# Reading a Binder Interface on the Lipoprotein Blc

Target, outer membrane lipoprotein Blc: MKRLVILTLLAVWVLPTPAARARQFDPIRPVHTADVGRYLGRWHVLAAITPRFERDSYNAVETFRRNDDGSLCIWLRQRHGGFDAPARLFKSTASVVEGSGHGEWRVRFFAFLSARYLVGWLKADGTQAMVVRDARDYLWFLSRTPTVSEADYAAMLDRASAMGYDPTAIRRVPQRWPELGADRDRFAGECP

Starting binder, a 63-residue minibinder: SKEELNQLGFLFKMFVGDEEIYERVYKLSDTASEEQAKDIAKALKKLLKRRVKDPDVYLGDDE

Structure prediction before any mutation:
């Protein structure tokens, strides 16, 4: 009886519990702004952490527009596999989490699926931003311009490292503008 | 739809990390008929709900 009870309890202790896999990272404090106006318009994606093994995004551009109901419309336009690959469009909407200073967004992809994102950094002049996750699994470096100085890029890597990211996982997203191909206007707009 | 299929493929990459499904869905978004894309999208939505293991992803009912 006592020996069997002890062995049963020891077997339970060998198995990892969900609590033992709790969050490894402190929550990121998002940037605060007076309103979402600082984020509207066109952003080039200059670098990211995303799972990629065979193909990279080329000329990735996100546009944000305010819907009439106060939500954000988000278009991601990119080419997959090269500058000559067909343009593709990925659409989503976002709501700003109340009380977050406009730095925490819930992005909805389908009725059944949404995801939480944080603005981890916004340059004082509003020309560069970092979108991040508490899990440090994904990161986006956004710029109003298709290129930044190497000093600005290095500073981005340092910020990512200070937030708890592995900066060696960050990959550049190639940007080459203007586009010259026959489909250069495909998906070039933003949410109506 | 084909657009829906393309967006679903991206979500498998983003939230599941399944590159094989991403590649297959990417190719299907270019070649499938509208009826095929609709059926595949329905199956992929069910699979996506089962496979997502991201604590910052919220799954709800879409019915």
């Amino acid at each position: 009886m006592k020996r069997l009870v002890i062995l049963t309890l020891l077997a339970v202790w060998v198995l990892p519990t969900p609590a033992a896999r709790a969050r490894q990272f402190d929550p990121i404090r998002p940037v605060h702004t007076a309103d979402v106006g600082r984020y509207l318009g066109r952003w080039h994606v200059l670098a990211a952490i995303t799972p990629r093994f065979e193909r990279d995004s080329y000329n990735a551009v996100e546009t944000f527009r305010r819907n009439d109901d106060g939500s954000l419309c988000i278009w991601l336009r990119q080419r997959h596999g090269g500058f000559d690959a067909p343009a593709r469009l990925f659409k989503s909407t976002a709501s700003v989490v109340e009380g977050s200073g406009h730095g925490e967004w819930r992005v909805r992809f389908f009725a059944f699926l949404s995801a939480r994102y944080l603005v981890g950094w916004l340059k004082a002049d509003g020309t560069q931003a970092m979108v991040v996750r508490d899990a440090r699994d994904y990161l986006w470096f956004l710029s109003r311009t298709p290129t930044v100085s190497e000093a600005d890029y290095a500073a981005m890597l340092d910020r990512a490292s200070a937030m708890g990211y592995d900066p060696t996982a960050i990959r550049r997203v190639p940007q080459r503008w203007p586009e010259l191909g026959a489909d250069r206007d495909r998906f070039a707009g933003e949410c109506p | 739809s084909k657009e829906e299929l393309n967006q679903l493929g991206f979500l498998f990459k983003m939230f599941v990390g399944d590159e094989e499904i991403y590649e297959r869905v990417y190719k299907l978004s270019d070649t499938a008929s509208e009826e095929q894309a609709k059926d595949i999208a329905k199956a992929l939505k069910k699979l996506l709900k089962r496979r997502v293991k991201d604590p910052d992803v919220y799954l709800g009912d879409d019915e």

Blc is a bacterial member of the lipocalin family. The site is rich in exposed phenylalanines: F90, F109 and F110 on strands, F112 on a loop and F53 on a short helix. Charged and polar residues surround them, among them R88, K91, R116 and H80.

The starting binder has three helices and a short strand near its C-terminus. Helix 1 lies across F90, F109 and F110, and helix 2 reaches H80 and R88. Helix 3 covers F112, and the strand region pairs backbone to backbone with target residues R116, S114 and F112. All structures here are computer models, and every outcome is a score-based prediction drawn from them, not a measurement.

Each candidate is compared with the reference, the best design so far, which at first is the starting binder.

## Helix 1, from loop to strands

In the computational model, does K to Y at position 13, on helix 1, tighten or loosen the complex with the target?

Neither; the predicted binding is about the same, and the reference stays. K13 rests against target residues P51 and R52. Y13 gives up those contacts and hydrogen-bonds to target T50 instead. One polar contact replacing modest packing may explain the even result.

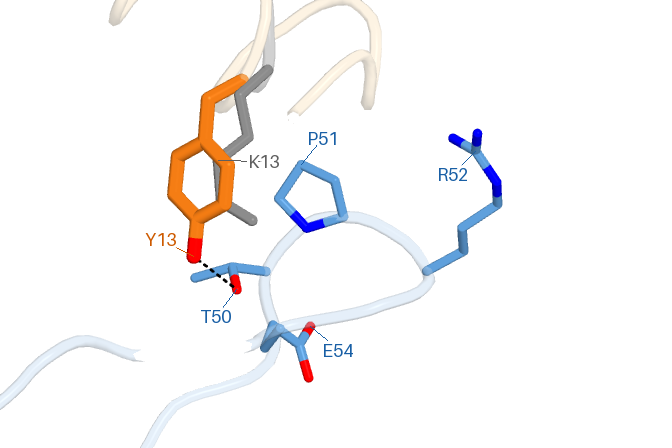
K to Y at position 13, old side chain gray, new one orange, with target residues T50, P51, R52 and E54 in blue. In every panel, a dashed line is a polar contact in that particular model; the discussion ignores those that don't recur across predictions.

Would you expect Q to M at position 7, also on helix 1, to destabilise the binder–target complex?

No, the complex is predicted to be more stable, and this candidate becomes the reference. Q7 touches target F90 and F110, and its side chain hydrogen-bonds to the backbone of K91. M7 loses that bond but reaches F90, K91, F109 and F110. A nonpolar side chain probably suits this phenylalanine cluster better than an amide.

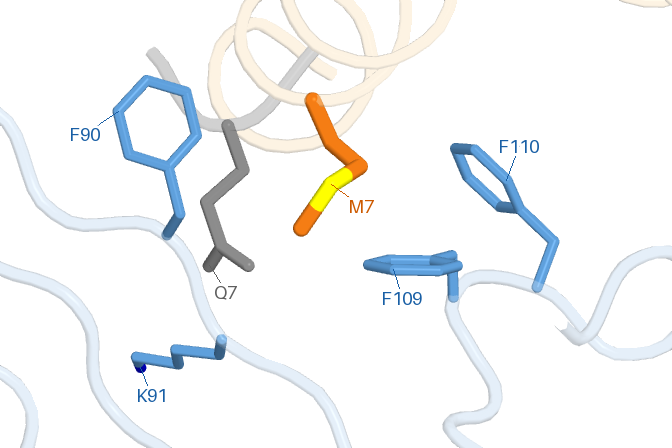
Q to M at position 7, with target residues F90, K91, F109 and F110.

Does L to D at position 8, the next residue along, cost us anything in binding to the target?

Yes, a large loss of binding is predicted, and the reference stays. L8 sits against target F110. The model does not settle on a reliable placement for D8, so there are no new contacts to compare. The likely problem is a negative charge where a greasy side chain had met an aromatic ring.

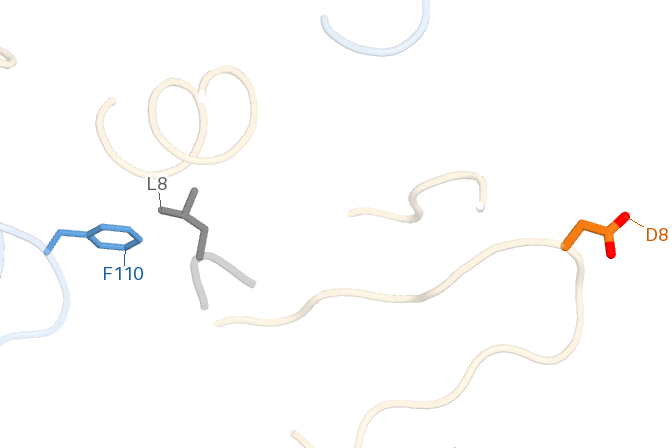
L to D at position 8, the variant laid onto the earlier design's pose, with target residue F110.

## The C-terminal loop and helix 2

Is the G to S variant at position 60, in the loop after the binder's strand, predicted to bind the target worse?

No, better, and it becomes the reference, now carrying both M7 and S60. G60 pairs backbone to backbone with target F112. S60 keeps that pairing, and its side chain adds a hydrogen bond to the backbone of target A111. The extra polar contact, gained without losing the old one, is a plausible reason.

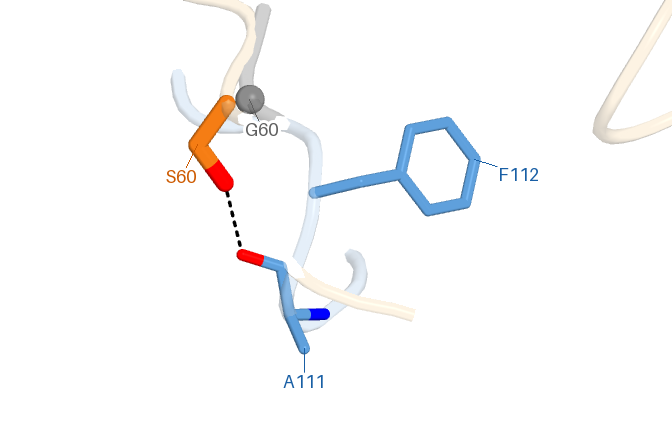
G to S at position 60, with target residues A111 and F112.

In the computational model, does Y to K at position 26, on helix 2, tighten or loosen the complex?

It loosens the modelled complex badly, and the reference stays. Y26 lies against target H80 and R88, whereas K26 has no steady contact with the target. Nearby, N6 and S29 of the binder also lose their hydrogen bonds to R88. Lysine brings a positive charge towards an arginine, which probably counts against it.

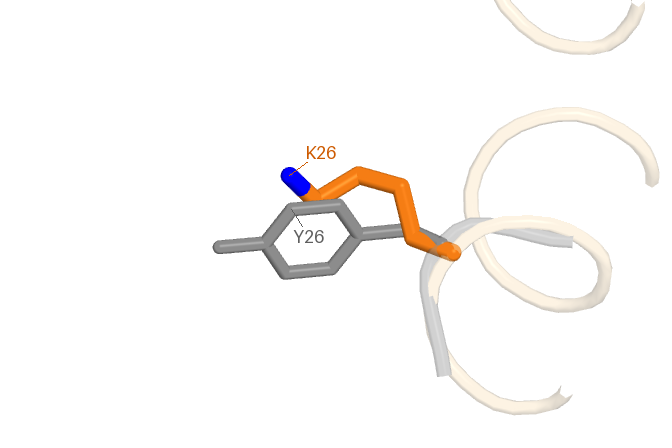
Y to K at position 26, the old binder laid onto the new pose; no target residue is close enough to be drawn.

## Helix 1 along its length

Would you expect N to L at position 6 to destabilise the binder–target complex?

No, the predicted stability stays about the same, and so does the reference. N6 hydrogen-bonds to target R88 and touches F90. L6 turns to target F53 instead. The new hydrophobic contact may roughly offset the lost polar one.

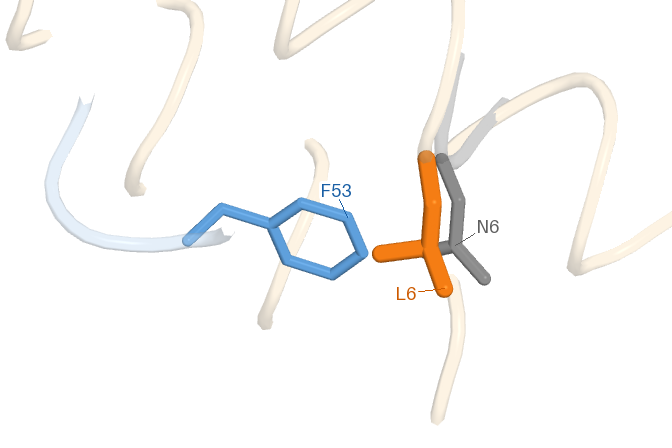
N to L at position 6, the old binder laid onto the new pose, with target residue F53.

Does L to A at position 11 cost us anything in binding to the target?

Yes, a large loss is predicted, and the reference stays. L11 fills space against target F109 and F110. A11 makes only faint contact with F110 and L113, and the whole binder shifts in the model, taking E4 off F110 and M7 off F90. Alanine is probably too small to fill leucine's place.

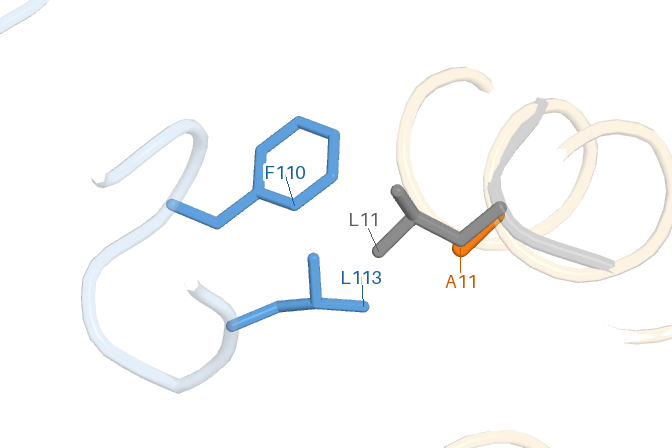
L to A at position 11, the old binder laid onto the new pose, with target residues F110 and L113.

Is the E to A variant at position 3, near the start of helix 1, predicted to bind the target worse?

No, about equally well, so the reference stays. E3 forms a salt bridge with target K91, and A3 has no steady contact at all. The charge pair seems to add little to the prediction.

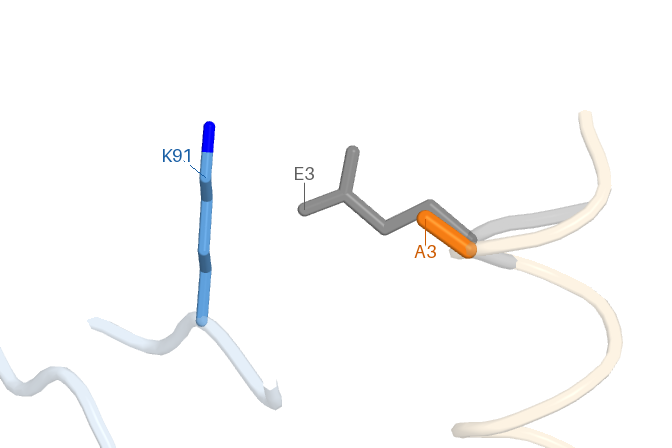
E to A at position 3, with target residue K91.

## Helix 2 and the short strand

In the computational model, does a pair of swaps, Y to N at position 22 on helix 2 and V to L at position 57 on the strand, tighten or loosen the complex?

It loosens the predicted complex badly, and the reference stays. Y22 touches target H80 and hydrogen-bonds to it, while V57 sits against target L113. Neither new side chain is placed reliably, so the contacts do not explain the loss, and the swaps, made together, cannot be told apart.

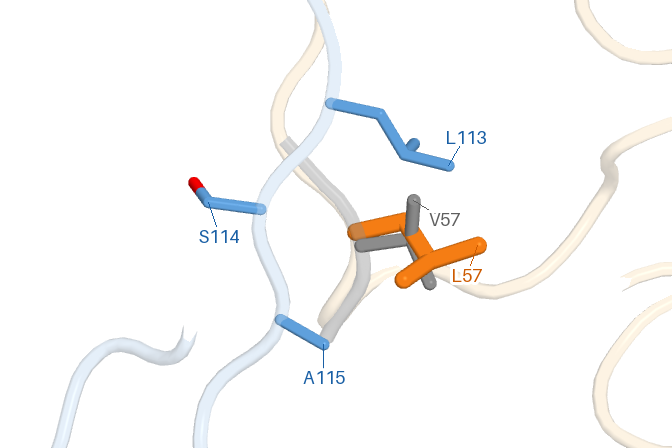
V to L at position 57, with target residues L113, S114 and A115.

## Helix 1 and its neighbour, helix 2

Would you expect M to Q at position 7, on the current reference, to destabilise the binder–target complex?

Yes, the complex is predicted to be less stable, by a plain margin, and M7 stays in the reference. Q7 regains its hydrogen bond to the backbone of target K91 and still touches F90, K91 and F110, but it loses F109. As before, the hydrogen bond does not seem to repay the loss of a nonpolar side chain among these rings.

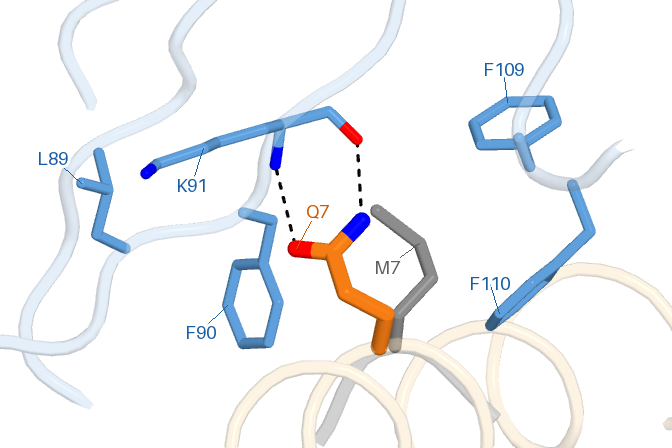
M to Q at position 7, with target residues L89, F90, K91, F109 and F110.

Does F to I at position 10 cost us anything in binding to the target?

No cost; the predicted binding holds at about the same level, and the reference stays. F10 and I10 both lie against target F90. Bulk and greasiness appear to be enough here, without an aromatic ring.

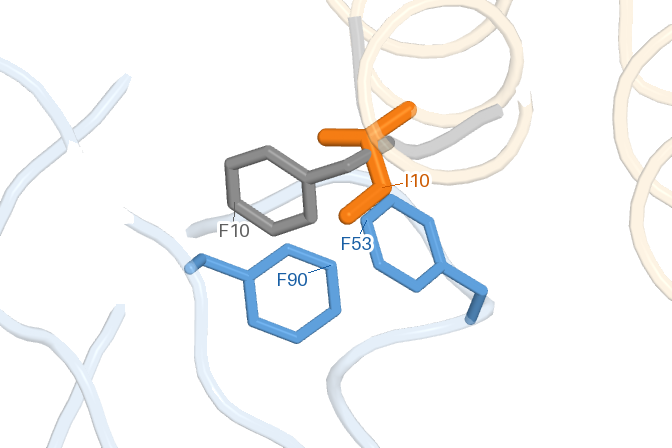
F to I at position 10, with target residues F53 and F90.

Is the variant with L to G at position 8 and Y to K at position 26 predicted to bind the target worse?

Yes, far worse, and the reference stays. L8 covers target F110, and Y26 covers H80 and R88. Neither G8 nor K26 is placed reliably. The lysine swap alone has already brought a large predicted loss, so this pair says little about glycine itself.

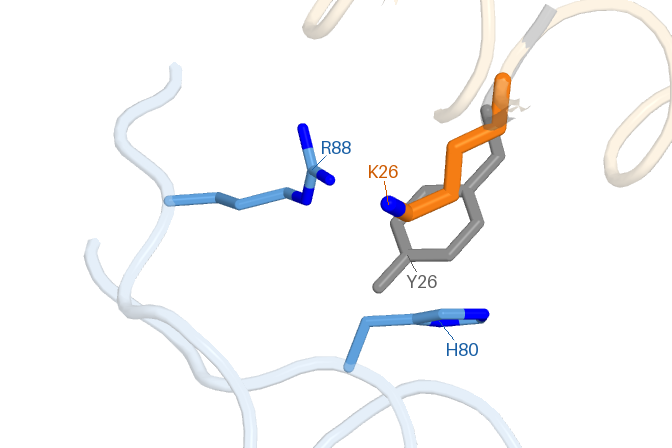
Y to K at position 26, the variant laid onto the earlier design's pose, with target residues H80 and R88.

In the computational model, does D to A at position 30, on helix 2, tighten or loosen the complex?

Neither; the predicted binding is about the same, and the reference stays. D30 forms a salt bridge with target R88, which A30 cannot make, and the binder's S29 also loses its hydrogen bond to R88. These polar links seem to contribute little to the prediction.

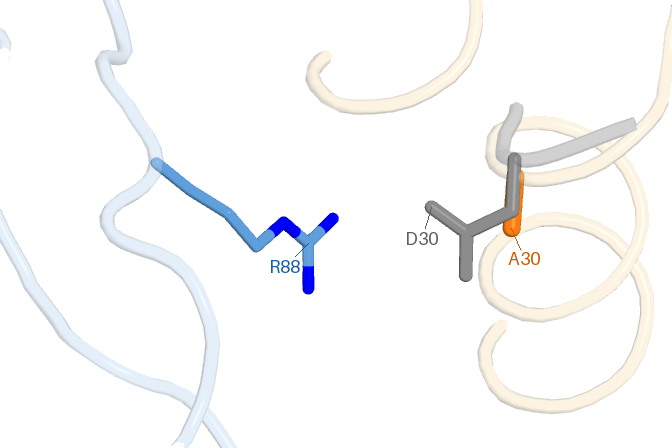
D to A at position 30, with target residue R88.

Would you expect M to E at position 7 to destabilise the binder–target complex?

Yes, severely, according to the prediction, and the reference stays. M7 touches target F90, F109 and F110, but E7 keeps only F110. Although K91 is close by, the model shows no salt bridge to it. A full charge is probably a poor match for a phenylalanine cluster.

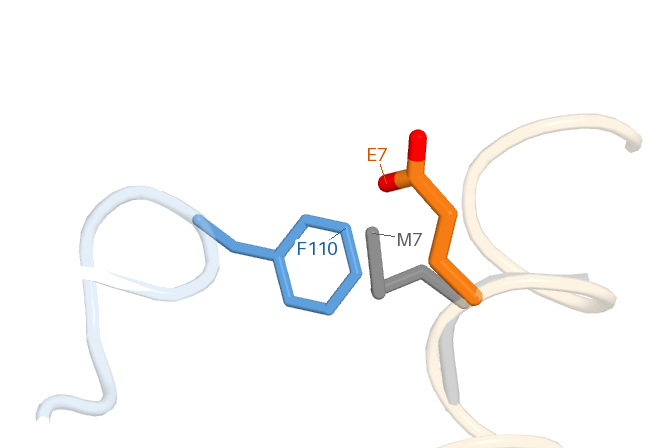
M to E at position 7, the old binder laid onto the new pose, with target residue F110.

## Helix 3 and helix 1 over F110 and F112

Does K to Y at position 45, on helix 3, cost us anything in binding to the target?

Yes, a large loss is predicted, and the reference stays. K45 lies along target F110 and F112. A tyrosine might be thought to suit two phenylalanines, yet the model gives Y45 no dependable position, and the contacts do not say why.

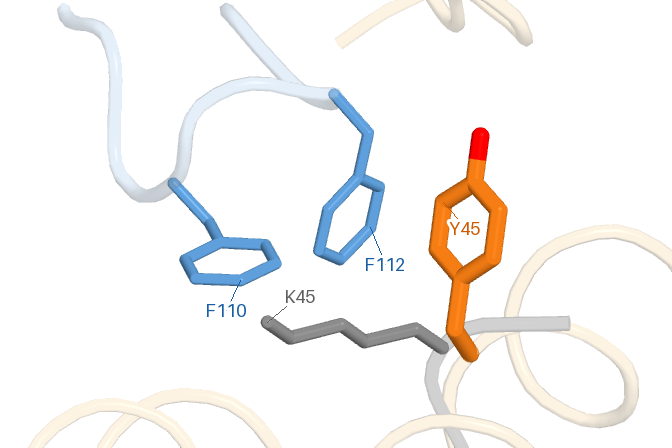
K to Y at position 45, with target residues F110 and F112.

Is the L to N variant at position 8 predicted to bind the target worse?

Yes, far worse, and the reference stays. L8 sits against target F110, while N8 has no reliable placement. Asparagine is uncharged, so charge alone cannot account for the losses at this position; polarity beside F110 is the likelier common thread.

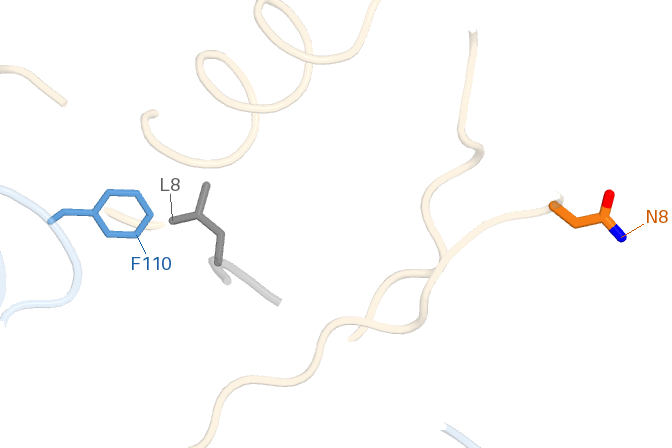
L to N at position 8, the variant laid onto the earlier design's pose, with target residue F110.

In the computational model, do E to F at position 4 on helix 1 and K to L at position 49 on helix 3, made together, tighten or loosen the complex?

They loosen the predicted complex badly, and the reference stays. E4 rests against target F110, and K49 against F112. Both replacements are greasier, but neither is placed with any confidence. The contacts leave the result unexplained, and nothing shows which swap matters more.

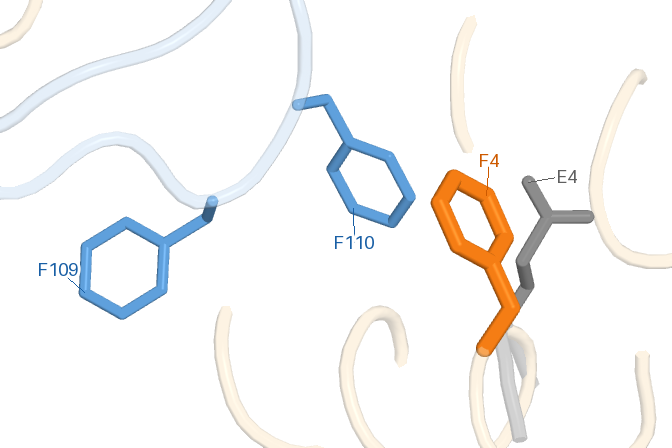
E to F at position 4, the variant laid onto the earlier design's pose, with target residues F109 and F110.

## The P51–E54 edge

Would you expect K to L at position 13 and Y to I at position 22, made together, to destabilise the binder–target complex?

No, the complex is predicted to be more stable, and this candidate becomes the reference. K13 touches target P51 and forms a salt bridge with target D56; Y22 touches and hydrogen-bonds to H80. In their place, L13 lies against P51, F53 and E54, and I22 against F53. Two hydrophobic side chains meeting at F53 may explain the gain, but the swaps are not separated, so neither earns the credit alone.

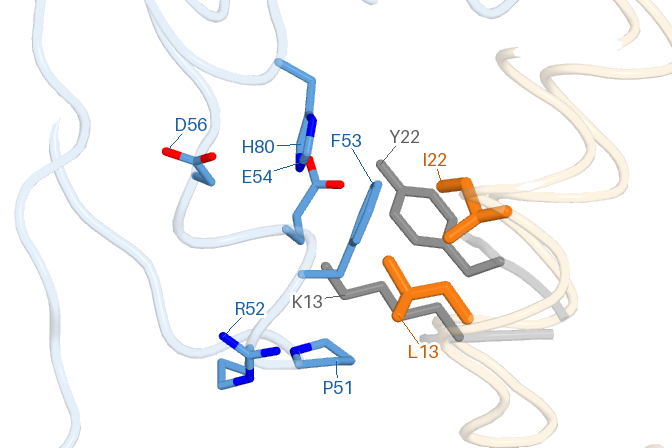
K to L at position 13 and Y to I at position 22, with target residues P51, R52, F53, E54, D56 and H80.

The best design overall is therefore the one carrying M7, L13, I22 and S60, predicted to bind far better than the starting binder.

Final design: SKEELNMLGFLFLMFVGDEEIIERVYKLSDTASEEQAKDIAKALKKLLKRRVKDPDVYLSDDE

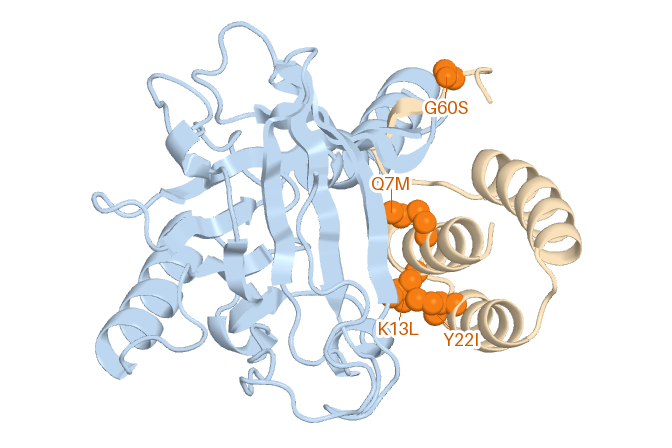
The whole final complex, target pale blue and binder pale orange, with the side chains that differ from the start as orange spheres.

## What this target wants from a binder

The predictions favor a greasy helix 1 over the target's F90, F109 and F110. Position 7 does best with methionine; glutamine is worse and glutamate far worse. Position 8 favors leucine, with aspartate and asparagine both costly. Position 11 needs more bulk than alanine offers, and position 10 accepts either phenylalanine or isoleucine.

On helix 2, the predictions favor tyrosine over lysine at position 26, beside H80 and R88. Around F53, leucine at 13 and isoleucine at 22 work well as a pair, though their separate shares are unknown. Tyrosine at 13, tried alone in the starting binder, made little difference.

At the C-terminal end, serine at 60 is favored over glycine, adding a side-chain hydrogen bond while the backbone pairing with F112 stays. On helix 3, lysine at 45 is better kept than changed to tyrosine, for reasons the contacts do not reveal.

Polar contacts at the edge look more dispensable: alanine at 3 or 30, or leucine at 6, leaves the prediction about level. What to avoid is mainly polar or charged side chains at 7 and 8, and lost bulk at 11. More grease is not always the answer, though: phenylalanine at 4 with leucine at 49 fared badly together, as did asparagine at 22 with leucine at 57, and in neither pair can the fault be assigned.